# Fitting a nanobody to a bacterial epimerase

Our target was a bacterial dTDP-4-dehydrorhamnose 3,5-epimerase: MKITATKIAGAYIVKREPFADERGTFSRMFCRRELEAVGLCGEIAQMNLSTNRYKGTLRGLHTQFGDAAEDKLVMCIQGEIFDVCVDVRKDSPTYLQWVGETLSAENGIGLYVPKGCAHGYLTLTDNTQVLYLVTQYYTPDTEVGYRFDDPAFGIVWPMVPPYIMSEKDKNWG

And this was the nanobody we started from: QVQLVETGGGLVQPGGSLRLSCTASGFDFSIRLMTWYRQAPGKQRELVAVITSSGGYTNYTDSVRGRFTISRDNTKNMVYLQMNSLKPEDTAVYYCNVNSSGSWGQGTQVTVSS

The two are predicted to dock like this:
């Protein structure tokens, strides 16, 4: 895997490096050793799959706080999403800044979202599948949400609203 | 090291057109979202346009929607801003940026004056 730092400390672009032959491709999607070599957590507690029927579906922004705080490696295994990490660590030099990347099955790009950052995504195609590797158990009592359109973040989404969202995600704030 | 070089600015009359170019280096351009920002004298930088890494999706601030078009050429590591129907309010220094970087170029001055 090719692991590239972003301006947000602990947030990394993680690119798959497929080995190809006449049958297709083989690629490592996760490697504890490679993540730990750059100081990232390789201790996966849960692997989750999110599926979305329609493009223009927005999930997030979410984080878990305290002892349930988690790192996430987010990958798109079918279709295409725009994936966002927002730095909500109050003492960070990048506080309230965001990074966003297009993740797709084709481009093999994942986003590593560190503890103390909020995460969300917008689907760019119908029938997307998003795979999460997370370092903590889902702990709903510790979940905090942030509005996708909070002017303090200034996130630029590559599609015009309205988006398909859960009632919970519509009502953060 | 991320380097961004903006060109194509100049003086133009209201209703005129300009095409800005940005040459990018020091990062994997083909996988990154690119943006244009502008800064008028005494104001904060504001977003103008965004384009996804493939070029398949774009968005614009409301004041330029329908007048400006962002595009990119991943084979040349370039992003463009076609500006049509220019107004005096568009007068600013224009900057391209890679969202995940804290680095800025010098920008290119656009002046719309009759």
């Amino acid at each position: 895997m090719k692991i590239t730092a972003t301006k947000i400390a602990g947030a990394y672009i993680v690119k798959r490096e497929p080995f190809a032959d006449e049958r297709g491709t083989f690629s490592r999607m996760f490697c504890r050793r490679e993540l730990e070599a750059v100081g990232l957590c390789g201790e996966i507690a849960q692997m989750n799959l999110s599926t979305n029927r329609y493009k223009g579906t927005l999930r997030g922004l979410h984080t878990q706080f305290g002892d349930a705080a988690e790192d996430k490696l987010v990958m798109c295994i079918q279709g295409e999403i725009f994936d966002v990490c927002v730095d909500v660590r109050k003492d960070s030099p990048t506080y309230l800044q965001w990074v966003g990347e297009t993740l797709s099955a084709e481009n093999g790009i994942g986003l590593y979202v560190p503890k103390g950052c909020a995460h969300g995504y917008l689907t760019l195609t119908d029938n997307t599948q998003v795979l999460y590797l997370v370092t903590q158990y889902y702990t709903p009592d510790t979940e905090v949400g942030y509005r996708f359109d909070d002017p303090a973040f200034g996130i630029v989404w590559p599609m015009v609203p309205p988006y398909i969202m859960s009632e919970k995600d519509k009502n953060w704030g | 090291q991320v380097q961004l070089v903006e060109t194509g600015g100049g003086l133009v009359q209201p209703g005129g057109s300009l095409r800005l170019s940005c040459t990018a280096s020091g990062f994997d351009f083909s996988i990154r979202l690119m943006t244009w920002y502008r800064q008028a004298p005494g104001k904060q930088r504001e977003l103008v346009a965004v384009i996804t890494s493939s070029g398949g999706y774009t968005n614009y601030t409301d004041s330029v929607r329908g007048r400006f078009t962002i595009s990119r050429d991943n084979t040349k590591n370039m992003v463009y801003l076609q500006m049509n129907s220019l107004k005096p309010e568009d007068t600013a220094v224009y900057y391209c940026n890679v969202n995940s970087s804290g680095s800025w170029g010098q920008g290119t001055q656009v002046t719309v004056s009759s």

The site combined strands, which carried target residues Ile13, Phe82 and Trp98 to Glu101, with loops around Lys7, Leu124 and Val156 to Met159. Of the nanobody's binding loops, CDR1 lay against the strands, CDR2 met target Leu124 and the Pro158 loop, and CDR3 reached target Lys7 and Trp98.

Everything I'll say about contacts and binding was estimated from computed structures, and none of it was tested at the bench. A script chose the mutations, applying them to the best design so far, which I'll call the incumbent. Numbering runs sequentially along each chain and follows no antibody scheme.

## 1. Asparagine 99 to phenylalanine

We began in CDR3 with asparagine 99 to phenylalanine, which underperformed the starting design in silico. The asparagine had packed against target Trp98 and Val99 and hydrogen-bonded to the backbone of Trp98 and Gly100, while its own backbone bonded to Lys7. The mutant could not be placed reliably, but a phenyl ring offers no polar group to replace the amide, which may have mattered.

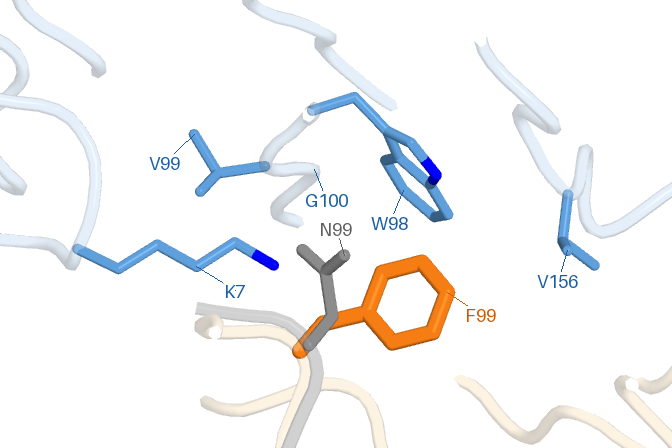
Asparagine 99 to phenylalanine, laid onto the earlier pose, with the old side chain gray, the new one orange, and target Lys7, Trp98, Val99, Gly100 and Val156 blue. Throughout, dashed lines are the polar contacts of just the one model drawn; the description keeps to bonds found in a majority of the models.

## 2. Asparagine 99 to tryptophan

Asparagine 99 to tryptophan scored below the incumbent, and its pose was uncertain. Tryptophan can donate a hydrogen bond, but from a large, rigid ring. I suspect it could not approach the backbone of target Trp98 and Gly100 as the small amide had.

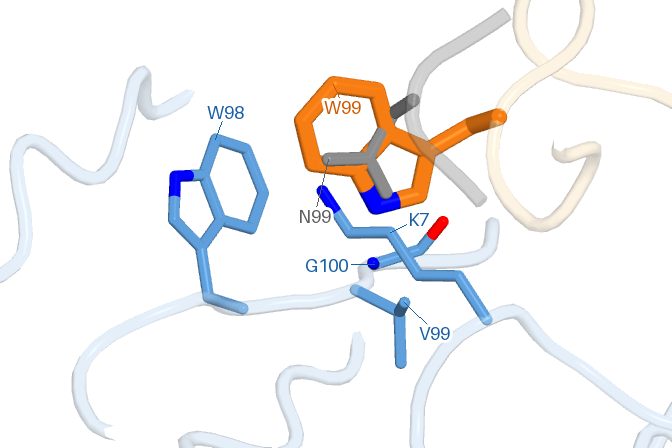
Asparagine 99 to tryptophan, beside target Lys7, Trp98, Val99 and Gly100.

## 3. Tyrosine 57 to tryptophan, asparagine 99 to histidine, serine 100 to alanine

This mutant combined tyrosine 57 to tryptophan, asparagine 99 to histidine and serine 100 to alanine. By the model, it was less likely to bind than the incumbent. Binder Tyr57 had hydrogen-bonded to the backbone of target Leu124 and rested against Leu124, Pro158 and Met159, while binder Ser100 had paired backbones with target Lys7. With position 99 also altered and no dependable pose, I can't single out a cause.

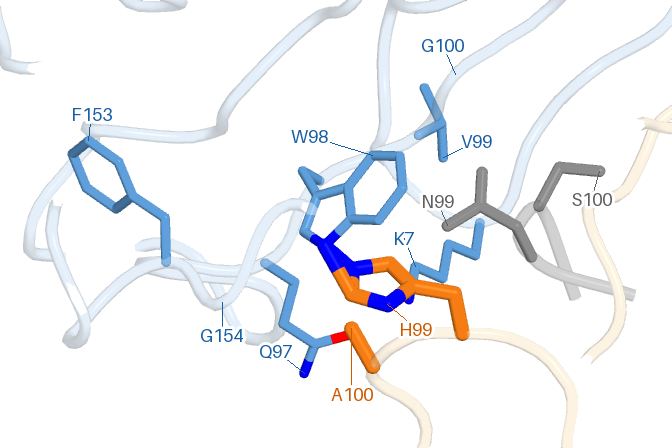
Asparagine 99 to histidine and serine 100 to alanine, near target Lys7 and Gln97 to Gly100.

## 4. Asparagine 99 to tyrosine

With asparagine 99 to tyrosine, the nanobody underperformed the incumbent in silico. No trustworthy pose emerged to show whether the hydroxyl could replace the bonds to target Trp98 and Gly100. Three aromatics had now each lost on their own here, suggesting that bulky rings suited this stretch of strand poorly, even with a polar group attached.

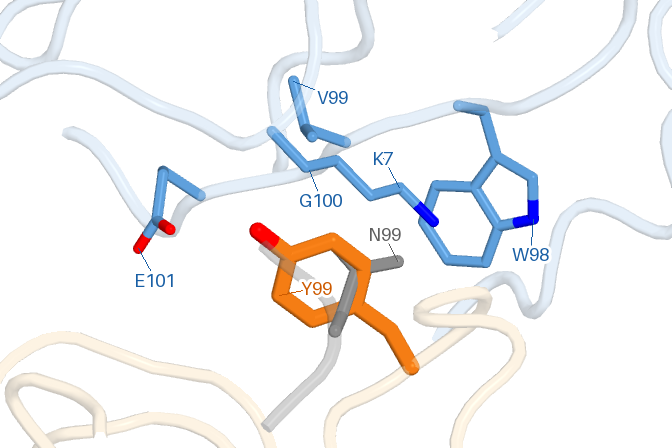
Asparagine 99 to tyrosine, with target Lys7 and Trp98 to Glu101.

## 5. Serine 53 to isoleucine

In CDR2, serine 53 to isoleucine scored below the incumbent. The serine had only grazed target Thr102, and the mutant's placement was unresolved, so the contacts did not explain the loss.

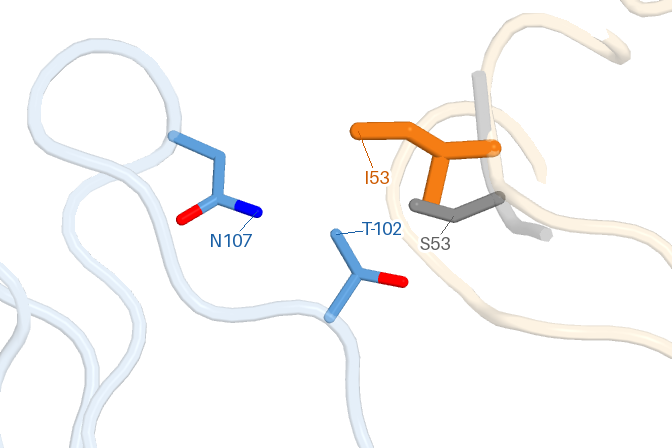
Serine 53 to isoleucine, near target Thr102 and Asn107.

## 6. Aspartate 28 to leucine

Changing aspartate 28 to leucine, in CDR1, made binding less likely by the model. The aspartate had sat just within reach of target Lys15. Opposite charges attract even without close contact, so leucine may have given up a useful attraction, though there was no firm pose to check.

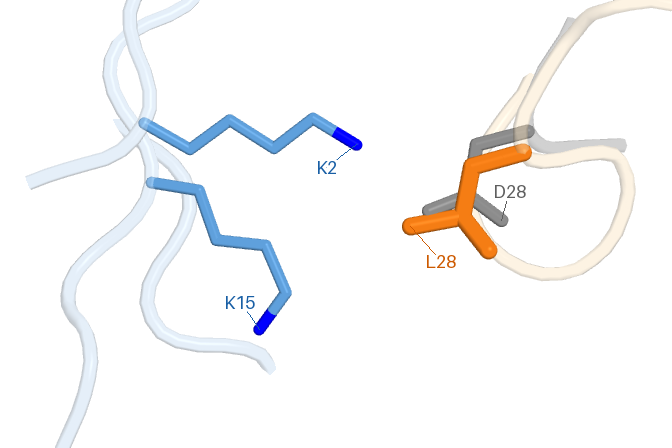
Aspartate 28 to leucine, with target Lys2 and Lys15.

## 7. Tyrosine 57 to arginine, asparagine 99 to glutamine

Tyrosine 57 to arginine came with asparagine 99 to glutamine, and the pair underperformed in silico, leaving the starting design as incumbent. Both original residues had hydrogen-bonded to target backbone. A charge beside nonpolar target Leu124, Pro158 and Met159 was a plausible liability, but the pose was uncertain and the two effects could not be separated.

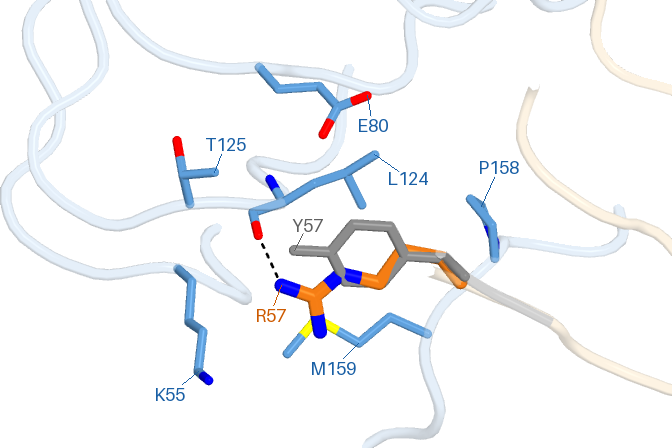
Tyrosine 57 to arginine, among target Glu80, Leu124, Pro158 and Met159.

## 8. Arginine 32 to histidine, glycine 55 to serine, threonine 58 to methionine

Next came arginine 32 to histidine, glycine 55 to serine and threonine 58 to methionine. This mutant scored far above the incumbent, and all three mutations were carried forward.

Binder Arg32 had leaned on target Ile13 and formed a salt bridge with Glu101; histidine made a hydrogen bond to that glutamate instead. Binder Ser55 brushed target Glu80 and Leu124, where glycine had made no steady contact, and binder Met58 skimmed target Pro158 as threonine had. Elsewhere, binder Ser54 gained a hydrogen bond to target Glu80, while binder Ser100 lost its packing against target Thr6 and Val99. Neutral partners may have suited the two glutamates, but no one mutation could take the credit.

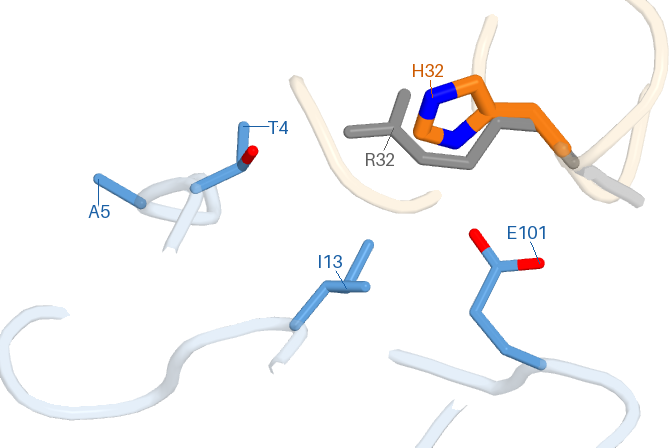
Arginine 32 to histidine, with target Thr4, Ala5, Ile13 and Glu101.

## 9. Asparagine 59 to aspartate, serine 100 to leucine, serine 101 to asparagine

Together, asparagine 59 to aspartate, serine 100 to leucine and serine 101 to asparagine left the nanobody far less likely to bind, by the model. Binder Asn59 had hydrogen-bonded to the backbone of target Trp157, and binder Ser100 to target Lys7 and Glu101; binder Ser101 had contributed little contact. Aspartate and leucine side chains normally donate no hydrogen bonds, so lost donors were a possible cause, unconfirmed without a reliable pose.

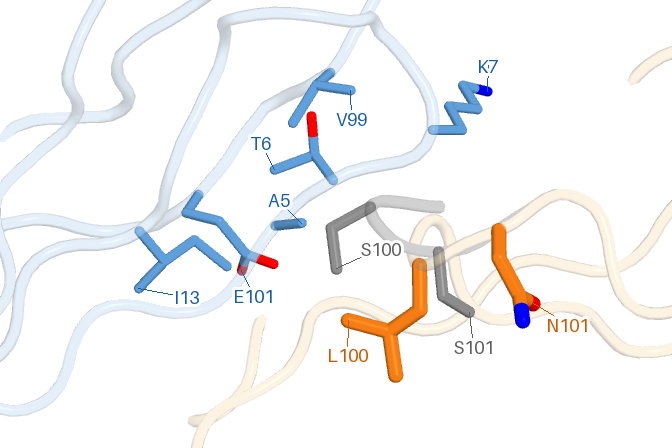
Serine 100 to leucine and serine 101 to asparagine, laid onto the earlier pose near target Thr6, Lys7, Val99 and Glu101.

## 10. Serine 101 to tyrosine

Serine 101 to tyrosine outperformed the incumbent in silico by a wide margin and replaced it. Where the serine had scarcely reached target Lys7, the tyrosine packed against target Thr4. Binder Val50 also gained contact with target Pro158. My reading is that the broad ring covered surface that serine was too short to use.

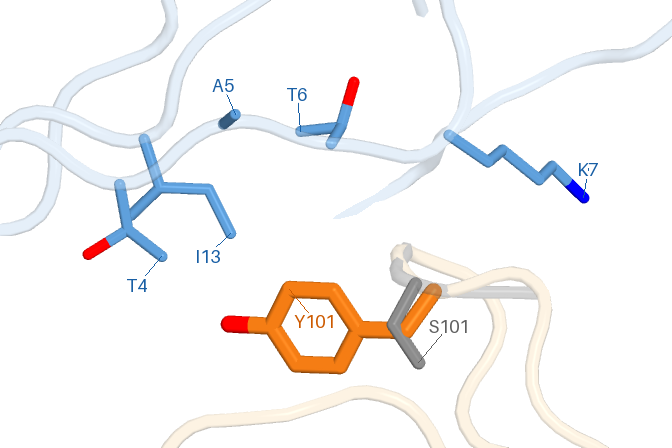
Serine 101 to tyrosine, beside target Thr4 to Lys7 and Ile13.

## 11. Methionine 58 to phenylalanine, asparagine 99 to glutamine

Pairing methionine 58 to phenylalanine with asparagine 99 to glutamine gave a mutant that scored above the incumbent, and both were kept. Binder Phe58 formed a backbone-to-backbone hydrogen bond with target Pro158, so any benefit from its ring may have been indirect. Binder Gln99 retained the bonds to target Lys7 and Trp98 but gave up contact with Val99 and Gly100.

You'll recall that this glutamine had appeared in a losing pair. Here it was at least tolerated, though we never isolated its effect.

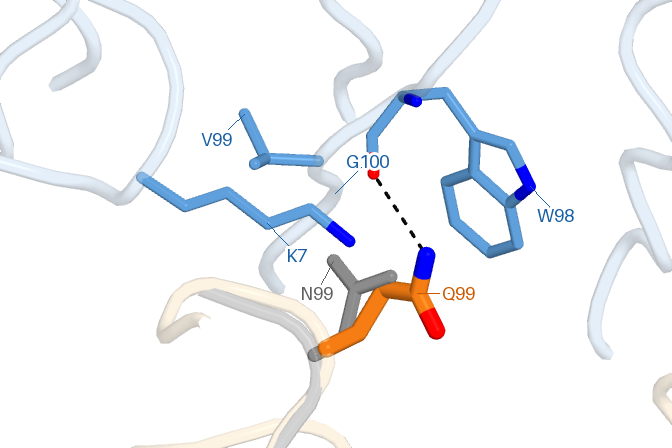
Asparagine 99 to glutamine, with target Lys7, Trp98, Val99 and Gly100.

## 12. Isoleucine 31 to arginine, tyrosine 101 to aspartate

Isoleucine 31 to arginine, with tyrosine 101 to aspartate, scored far below the incumbent. Binder Ile31 had lightly touched target Lys15, Glu101 and Ile109, and binder Tyr101 had by then covered target Thr4 and Thr6. The mutant had no convincing pose. Removing the ring probably hurt, and arginine near target Lys15 may have added repulsion.

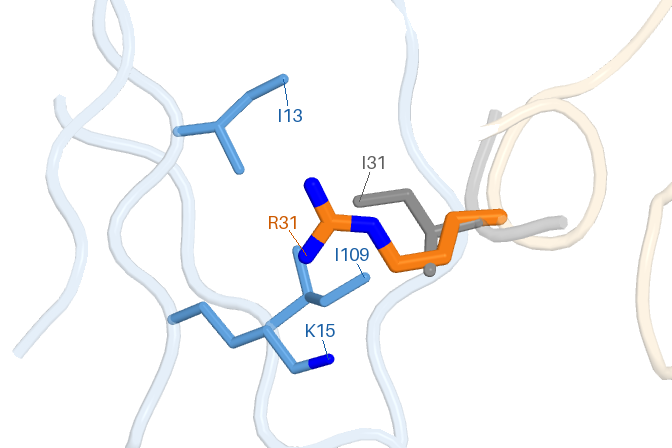
Isoleucine 31 to arginine, near target Ile13, Lys15 and Ile109.

## 13. Tyrosine 57 to isoleucine

On its own, tyrosine 57 to isoleucine greatly underperformed the incumbent in silico. Isoleucine still packed against target Leu124 and Pro158, but lost Met159 and the hydrogen bond to the Leu124 backbone. Further away, binder Leu33 lost its contacts with target Trp98 and Glu101, and binder Val50 came off target Pro158. Hydrophobicity alone seemed insufficient here; tyrosine's reach and hydroxyl probably helped seat the wider interface.

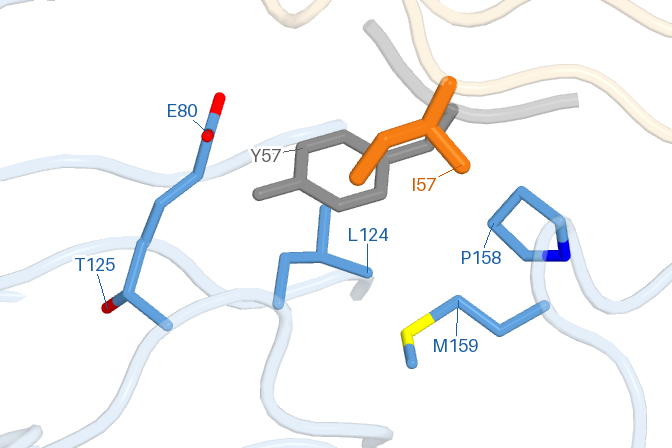
Tyrosine 57 to isoleucine, among target Glu80, Leu124, Thr125, Pro158 and Met159.

## 14. Valine 50 to phenylalanine

By the model, valine 50 to phenylalanine made binding far less likely. The ring added target Trp157 to valine's contacts with Val156 and Pro158, and binder Ser54 picked up a hydrogen bond to target Glu80. But binder Tyr57 lost target Pro158, and binder Leu33 lost target Trp98 and Glu101. The extra bulk may have bought local contact by shifting other residues out of place.

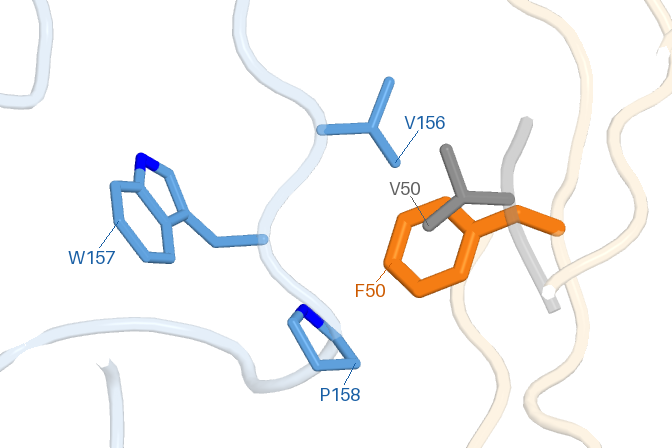
Valine 50 to phenylalanine, with target Val156, Trp157 and Pro158.

## 15. Leucine 33 to valine, tyrosine 57 to isoleucine, phenylalanine 58 to isoleucine

A mutant carrying leucine 33 to valine, tyrosine 57 to isoleucine and phenylalanine 58 to isoleucine scored far below the incumbent. Binder Val33 kept target Phe82 but traded packing on Trp98 for Glu101. Binder Ile57 again lacked the bond to target Leu124, and binder Ile58 lost the backbone bond to target Pro158. The mutation at 57 had been very costly alone, so the share of the other two remained unknown.

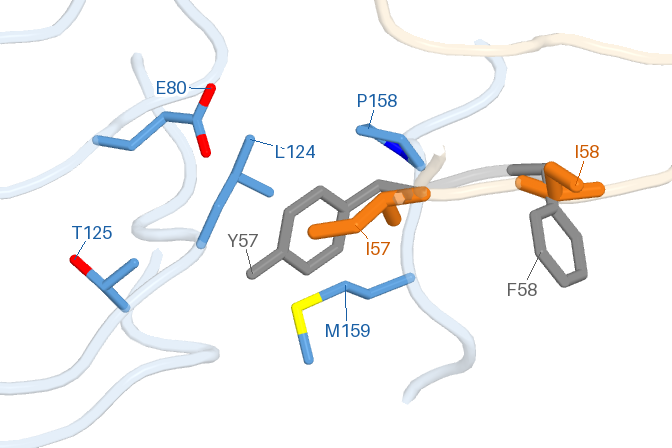
Tyrosine 57 to isoleucine and phenylalanine 58 to isoleucine, near target Leu124, Pro158 and Met159.

## What this target wanted from a binder

The best design overall was mutant 11, which scored far above the start: QVQLVETGGGLVQPGGSLRLSCTASGFDFSIHLMTWYRQAPGKQRELVAVITSSSGYFNYTDSVRGRFTISRDNTKNMVYLQMNSLKPEDTAVYYCNVQSYGSWGQGTQVTVSS

It carried His32, Ser55, Phe58, Gln99 and Tyr101, and its interface was predicted with confidence.

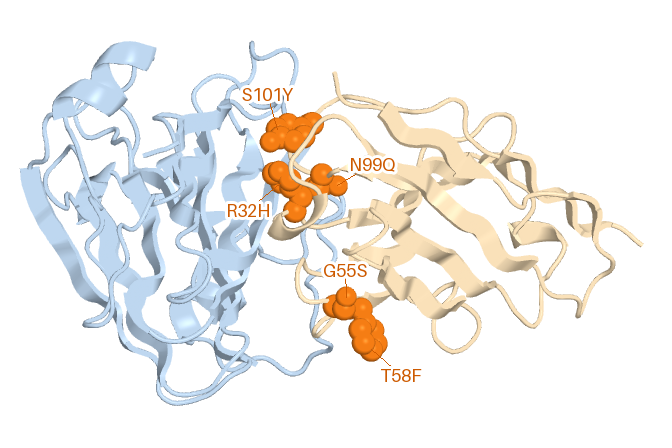
The final complex, with the target pale blue, the binder pale orange and side chains that differ from the start as orange spheres.

So what should you take home? In CDR2, the predictions favored tyrosine at 57, able both to pack among target Leu124, Pro158 and Met159 and to bond to backbone. Along the target's Val156 to Met159 loop, they favored a compact valine at binder position 50, supported by packing from binder Leu47 and Thr52 and hydrogen bonds from Asn59 and the backbone of Phe58.

In CDR1, the preferred design set an acid at 28 against target Lys15, a hydrogen-bonding histidine at 32 against target Glu101, and a leucine at 33 on target Phe82 and Trp98. In CDR3, it used an amide at 99 for the target's Trp98 backbone, a small polar serine at 100 for target Lys7 and Glu101, and an aromatic at 101 over target Thr4 and Thr6.

The predictions argued against large rings at binder positions 99 and 50, isoleucine at 57 or 53, and leucine at 28. New charges at 31, 57, 59 and 101 also looked unpromising, though they were only tried in combinations. Added bulk was favored where it reached unused surface and left the surrounding interface in place.